A binder for this site on the L,D-TPase catalytic domain-containing protein from Lactococcus lactis had to complement a chemically mixed surface. Aromatic and aliphatic side chains lay among charged ones, beside strands and loops with exposed backbone groups, so covering the nonpolar patches risked stripping water from polar groups without offering them new partners. All structures and changes in binding described here were predicted by computation, and none was measured.

Target sequence: MNTTTPSGNYATQAETAPHFYNAGEGMGANYAVSWKDHGIYLFHSVPVDGNGNYIMSEANKLGKTPSSHGCIRLSIYDSKWLYNQALSGTLPVGTPVSISRKKILI

Starting design, a 78-residue minibinder: GPLSFDAAVIDLEKGLLIFVSEEGEPVVFRFSPETIRKLAELMDEFYGPDAGPPFSPEVAEANRRRDRELDAEEIRSQ

Computed backbone of the complex, before any changes:
Amino acid sequence: MNTTTPSGNYATQAETAPHFYNAGEGMGANYAVSWKDHGIYLFHSVPVDGNGNYIMSEANKLGKTPSSHGCIRLSIYDSKWLYNQALSGTLPVGTPVSISRKKILI
Amino acid sequence: GPLSFDAAVIDLEKGLLIFVSEEGEPVVFRFSPETIRKLAELMDEFYGPDAGPPFSPEVAEANRRRDRELDAEEIRSQ
Repeated sequence: MNTTTPSGNYATQAETAPHFYNAGEGMGANYAVSWKDHGIYLFHSVPVDGNGNYIMSEANKLGKTPSSHGCIRLSIYDSKWLYNQALSGTLPVGTPVSISRKKILI
Repeated sequence: GPLSFDAAVIDLEKGLLIFVSEEGEPVVFRFSPETIRKLAELMDEFYGPDAGPPFSPEVAEANRRRDRELDAEEIRSQ
């Protein structure tokens, strides 16, 4: 499975979930919003375990080390906010989003 | 020097909402000027009063710190 987030220009998709869990990986996440392949590539929270508890070692990686899962992991509050806007329609399906592997330089 | 981009920010002039992934990669949403102003208001309500002026390094750092504190509280409550 490709674990690197593909760079590019995308748009948000209709598939959302408040929670998902992948038993084979022993991890899931909250606040999922699809941006590629209809539910395959997601924005989502810091990972959760099988009981729905946030995994502390994964939370400590936020902004520091790469994920191996290919989805875009956001902070709990950022993912929650984004998900809420997708549900409310403030972030409608088809909203343009750009994902870049380039460093942010000004 | 280069600016570090640590937190979700809004650029009202360009209509951009920018998040930073776990890998440090920018995730950039584009909206109309009308929509981005509405989103800025909703974000202020959700994250609190420290939104500050349009995109700057100082605002980005403050938002990132608050975001980490909010996440920590959420984790403690589980």

Every swap was made in the binder, and each variant was built on and compared with the reference, the best design up to that point.

F46E replaced a phenylalanine in the binder's first helix that lay against target Y77, K80 and W81. The variant was expected to bind more weakly than the reference. No reliable complex was obtained, probably because a carboxylate was a poor substitute for a ring against this largely aromatic patch.

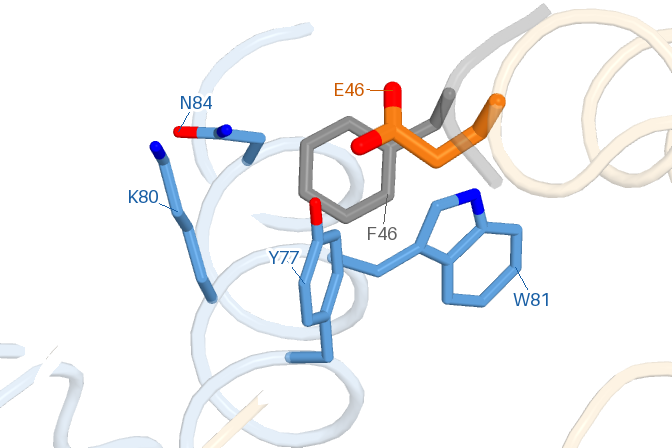
F46E beside target Y77, K80, W81 and N84, with the old side chain in gray, the new one in orange and target residues in blue. Here and below, any dashes link polar atoms that lie close in one sampled model; the text goes by what most predictions agree on, which may be fewer bonds.

G24D added a side chain to a loop glycine that had no consistent contact with the target. The predicted effect on affinity was strongly beneficial, and the variant became the reference. D24 only grazed target K102, but the binder shifted. Its L3 formed a backbone hydrogen bond with target R73 and its S4 reached target L62 and G63, while its E22 left target R73 and its F19 left target W81. The gain plausibly came from this new seating of the first strand more than from the aspartate's own contact.

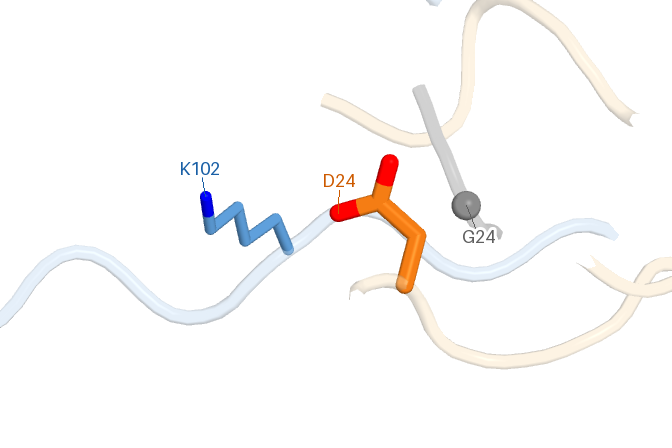
G24D near target K102.

E23D shortened the neighboring loop glutamate, which formed a salt bridge with target K102. If tested, the variant should come out far behind the reference. It could not be placed on the target with confidence. With the charge unchanged, lost reach or an altered loop conformation may have been responsible.

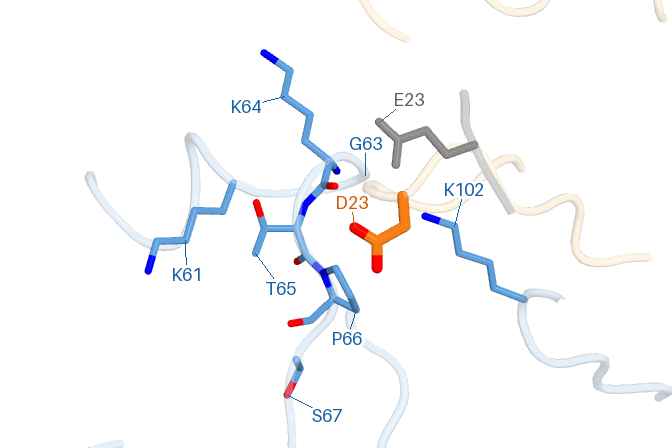
E23D laid onto the reference pose, with target K61, G63 to S67 and K102.

F29W enlarged a third-strand ring that nestled among target F43, L82, L91 and V97. In the prediction, the swap seemed to do little, and it was not kept. The indole retained those partners and added target T12 and T95, but the backbone hydrogen bond from binder R30 to target P96 disappeared. Extra packing may have been offset by poorer strand pairing.

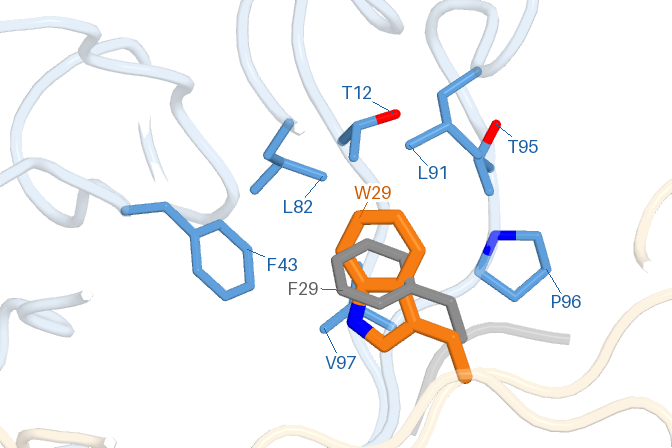
F29W among target T12, F43, L82, L91 and T95 to V97.

D6N neutralized a first-strand aspartate resting on target L62 and G63. The modelled affinity declined sharply. N6 gave up those neighbors and hydrogen-bonded to target D78 instead. The amide may have drawn the strand toward a less favorable position, although the contacts did not account for the size of the loss.

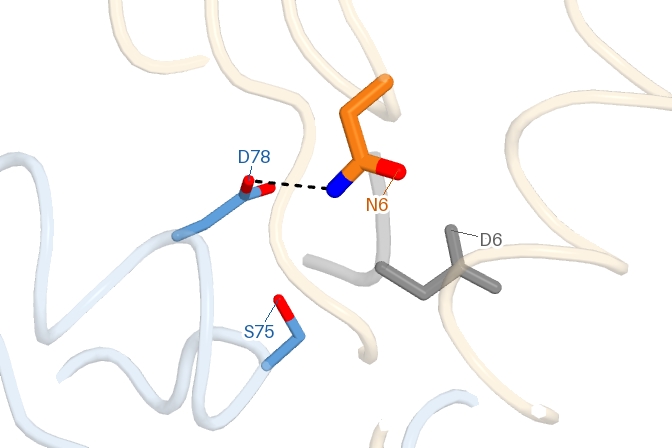
D6N with target S75 and D78, the old binder laid onto the new pose.

D71A/Q78E changed two residues toward the binder's C-terminus. D71, in the second helix, touched target S75 and I76 and hydrogen-bonded to the backbone of I76 and Y77, while binder Q78 lay against target N53 and Y54 and bonded to the Y54 backbone. Much weaker binding was expected of this variant. A71 touched only target Y54, E78 had no lasting partner, and binder Y47 lost its bonds to the backbone of target Y77 and D78. Disruption of this polar network was a likely cause, but the two swaps could not be separated.

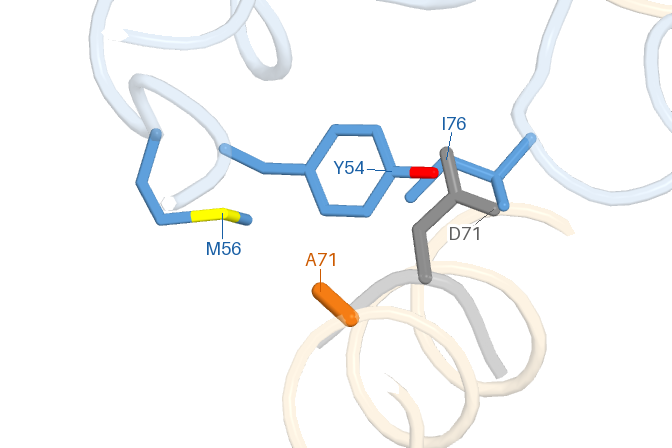
D71A with target Y54, M56 and I76, the old binder laid onto the new pose.

S4Q lengthened a first-strand serine that touched target L62 and R73 and hydrogen-bonded to the backbone of target G63. No appreciable effect on affinity was predicted, and the reference stood. Glutamine kept the same packing and bonded to the backbone of target T65 instead, apparently an even trade.

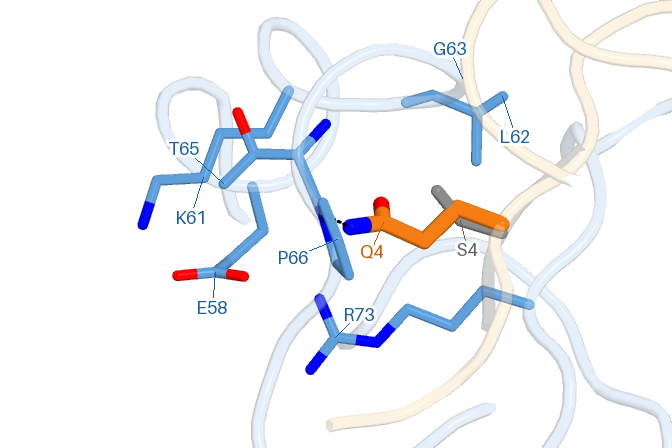
S4Q with target L62, G63, T65, R73 and nearby residues.

L42I/F46P altered the first helix, where L42 met target T90 and F46 covered target Y77, K80 and W81. The pair was predicted to fall far behind the reference, and no dependable pose emerged. Proline removed the ring along with a backbone amide hydrogen, and β-branched isoleucine suits helices less well than leucine, so either swap could have contributed.

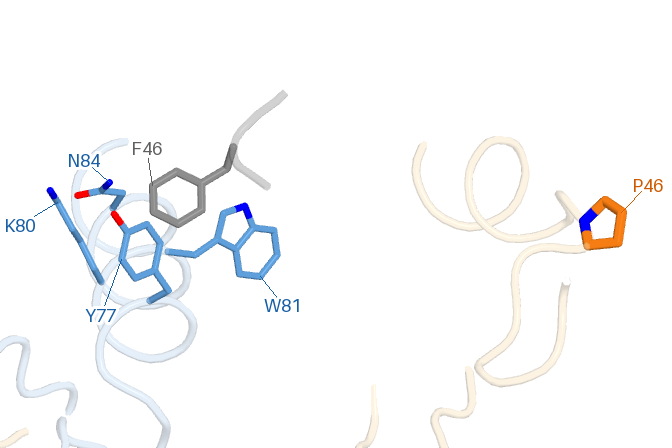
F46P laid onto the reference pose, with target Y77, K80, W81 and N84.

F5D/I75R put charges at two nonpolar positions. F5, in the first strand, lay on target I72 and L74 and paired its backbone with target R73, while binder I75, in the second helix, fitted against target Y54, M56 and I76. The change appeared to hurt predicted binding badly. Neither new residue held a stable contact, and the binder shifted, with its L3 and S4 losing their hydrogen bonds to the target. Both patches probably disfavored charge, though the share of each swap was unknown.

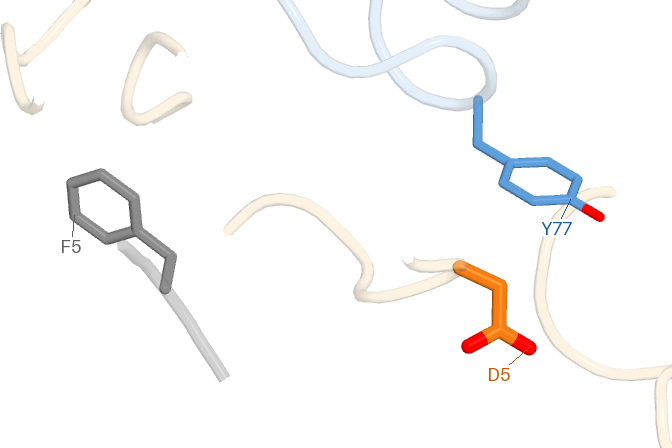
F5D with target Y77, the old binder laid onto the new pose.

E25M made a loop glutamate that rested on target S100 nonpolar. The computed affinity dropped steeply. Methionine reached target T5 and R101 instead, and the binder moved, again losing the hydrogen bonds from its L3 and S4 to target R73 and G63. The acidic loop may have helped to hold the first strand in place.

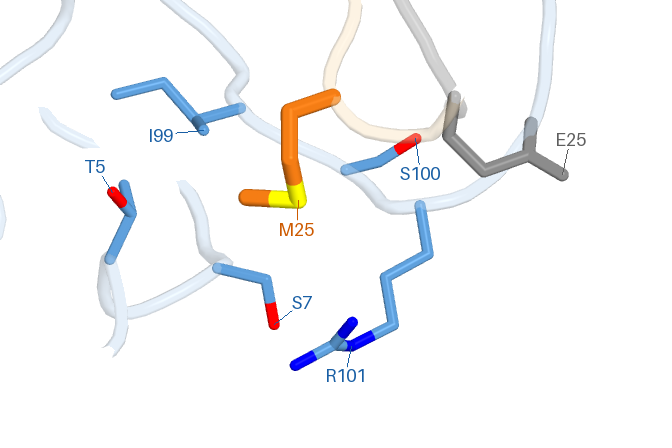
E25M with target T5, S7, I99, S100 and R101.

P26V/F46R replaced a loop proline that only brushed target S98 and S100, together with the helical phenylalanine on target Y77, K80 and W81. The variant was expected to bind more weakly than the reference. V26 gained a backbone hydrogen bond with target S100, and R46 touched target Y77 and formed a salt bridge with target D78. However, position 46 no longer covered target W81, binder E25 left target S100, and binder Y47 lost its bonds to the target backbone. The new polar contacts apparently did not repay these losses, which could not be assigned to one swap.

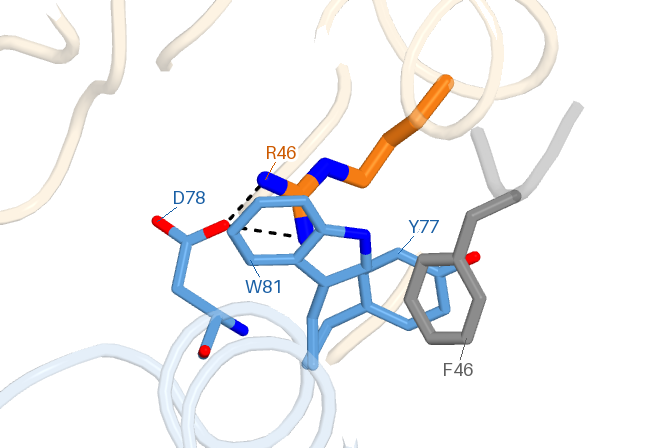
F46R with target Y77, D78 and W81, the old binder laid onto the new pose.

F5Y/V27A added a hydroxyl to the first-strand ring on target I72 and L74 and trimmed a third-strand valine that touched target F43 and I99. The predicted effect on affinity was beneficial, and this variant became the reference, carrying G24D with it. Y5 kept the ring's packing and the backbone bond to target R73, A27 touched only target F43, and binder F29 and F31 reached target T12 and L91, respectively. The strands may have settled more closely, but neither swap was tried alone, and the L91 contact had also appeared in poorer variants.

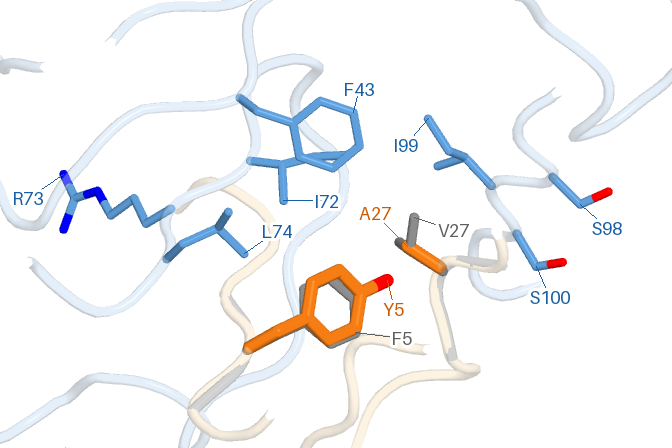
F5Y/V27A with target F43, I72 to L74 and S98 to S100.

P26E exchanged the loop proline that skimmed target S98 and S100 for glutamate. If tested, the variant should come out behind the reference. E26 paired its backbone with target S100, touched target K103 and I104, and bonded to the I104 backbone, while binder E25 moved from target S100 to R101. The added contacts did not explain the decline; proline's rigidity may have been worth more to the loop.

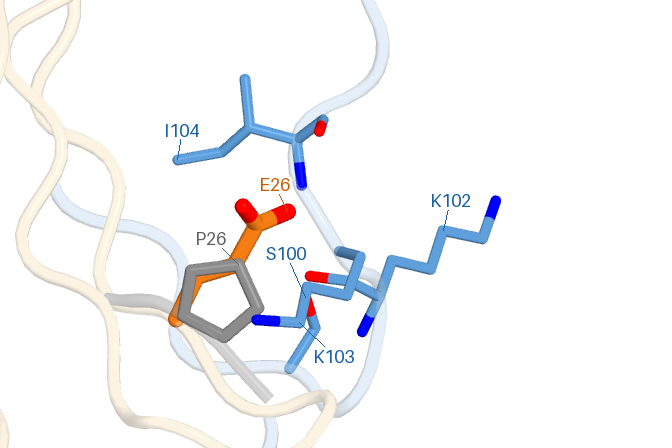
P26E with target S100, K102, K103 and I104.

L17N placed an amide in the second strand, where leucine had leaned on target W81. The swap seemed to hurt modelled binding severely, and no credible complex was found. Asparagine probably covered the indole poorly and may also have destabilized the binder's sheet.

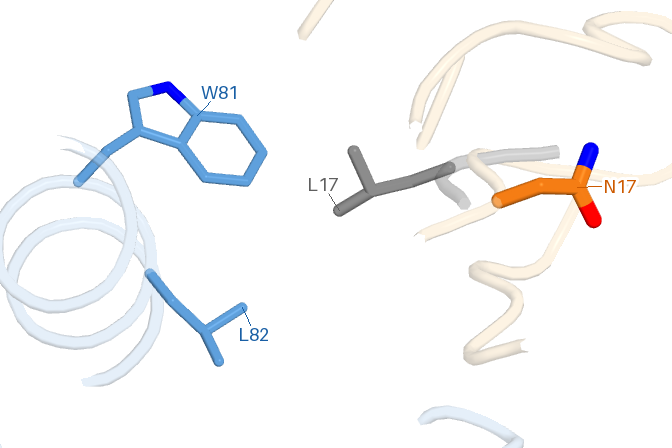
L17N beside target W81 and L82.

L70R introduced a positive charge at a second-helix leucine lying against target Y77. The predicted affinity declined. Arginine still touched Y77, so the contacts offered no clear explanation, although a long, flexible side chain may have been more costly to hold against the ring.

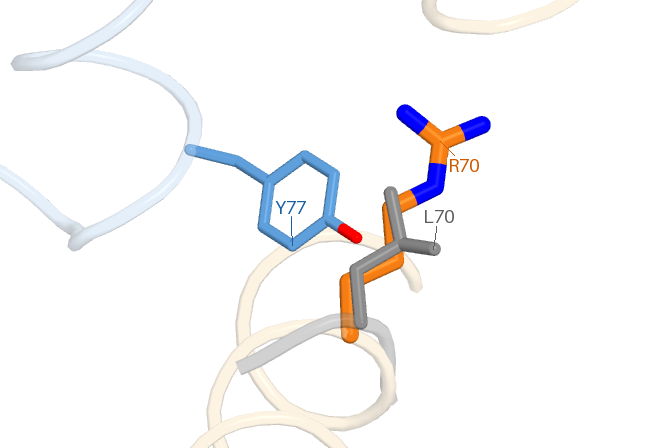
L70R beside target Y77.

F19D replaced a second-strand ring seated on target L74, D78 and L82. Far weaker binding was expected, and the variant's position on the target was left uncertain. A carboxylate here would have faced nonpolar leucines and the like charge of target D78, both plausible penalties.

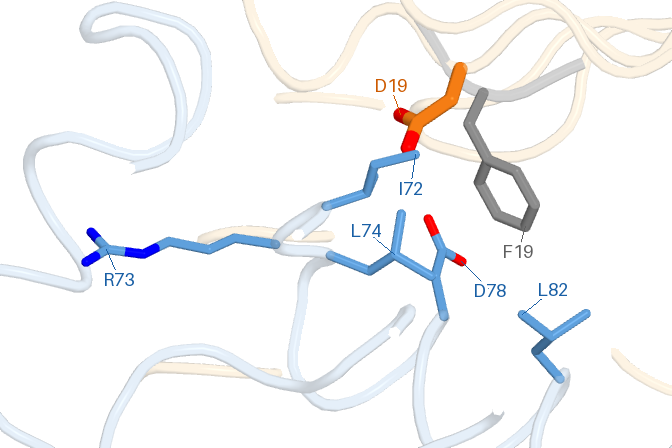
F19D with target I72 to L74, D78 and L82.

E25D/D67T shortened the loop glutamate on target S100 and replaced a second-helix aspartate that hydrogen-bonded to target S75 close to the negative charge of target D78. Essentially no effect on affinity was predicted, and the pair was not kept. D25 stayed on target S100, while T67 made only glancing contact with target S75, Y77 and D78. Relief of repulsion may have balanced the lost hydrogen bond, and position 25, unlike in E25M, remained acidic.

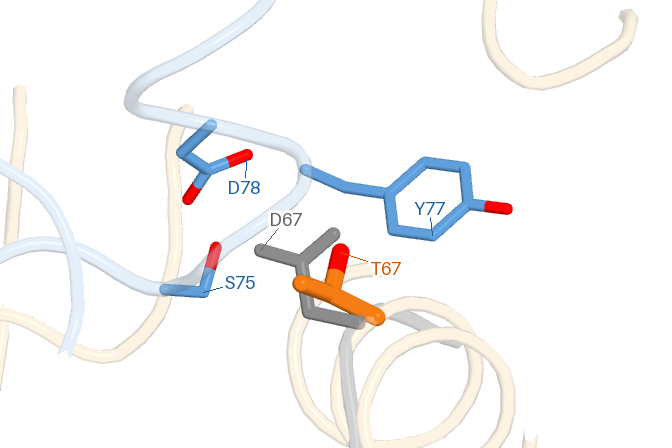
D67T with target S75, Y77 and D78.

F31A removed a third-strand ring that lay on target L91 and T95. The variant was predicted to finish well behind the reference and gave no trustworthy pose. A methyl group was presumably too small to cover this patch or to support the binder's own packing.

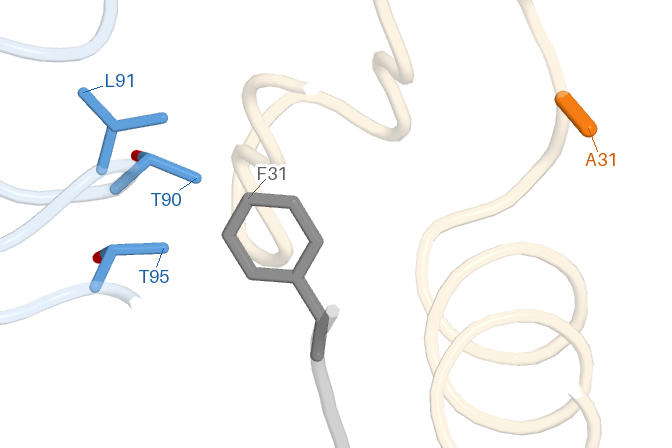
F31A laid onto the reference pose, with target T90, L91 and T95.

The best design overall was F5Y/G24D/V27A, which had a confidently modelled interface and was predicted to bind much more tightly than the starting design.

Final sequence: GPLSYDAAVIDLEKGLLIFVSEEDEPAVFRFSPETIRKLAELMDEFYGPDAGPPFSPEVAEANRRRDRELDAEEIRSQ

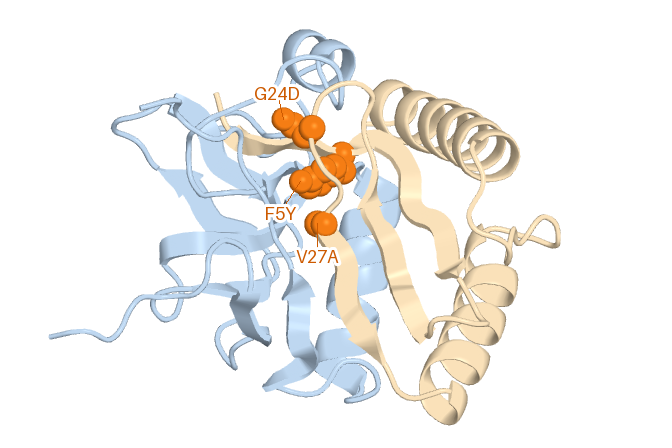
The final complex, with the target in pale blue, the binder in pale orange and side chains that differ from the start as orange spheres.

The predictions favored a binder that covered the target's nonpolar patches with large side chains. These were leucine at binder position 17 against target W81, phenylalanine at 19 on target L74 and L82, at 31 on target L91 and T95, and at 46 on target Y77 and W81, and leucine at 70 on target Y77. Either phenylalanine or tryptophan served at 29, beside target F43 and V97. An aromatic ring at 5 suited target I72 and L74, and tyrosine there was favored in combination with alanine at 27.

Around this core, the preferred models paired the binder's backbone with target R73, P96 and S98 and retained hydrogen bonds from binder Y47, D71 and Q78 to the target backbone. They also kept aspartate at binder position 6 and an acidic, proline-containing loop, with glutamate at 23, aspartate at 24, either acid at 25 and proline at 26. Binder positions 4 and 67 appeared to tolerate other polar residues. The predictions argued against placing charges or small side chains on the nonpolar patches, and against adding peripheral contacts at the expense of the loop's shape or the first strand's pairing with the target.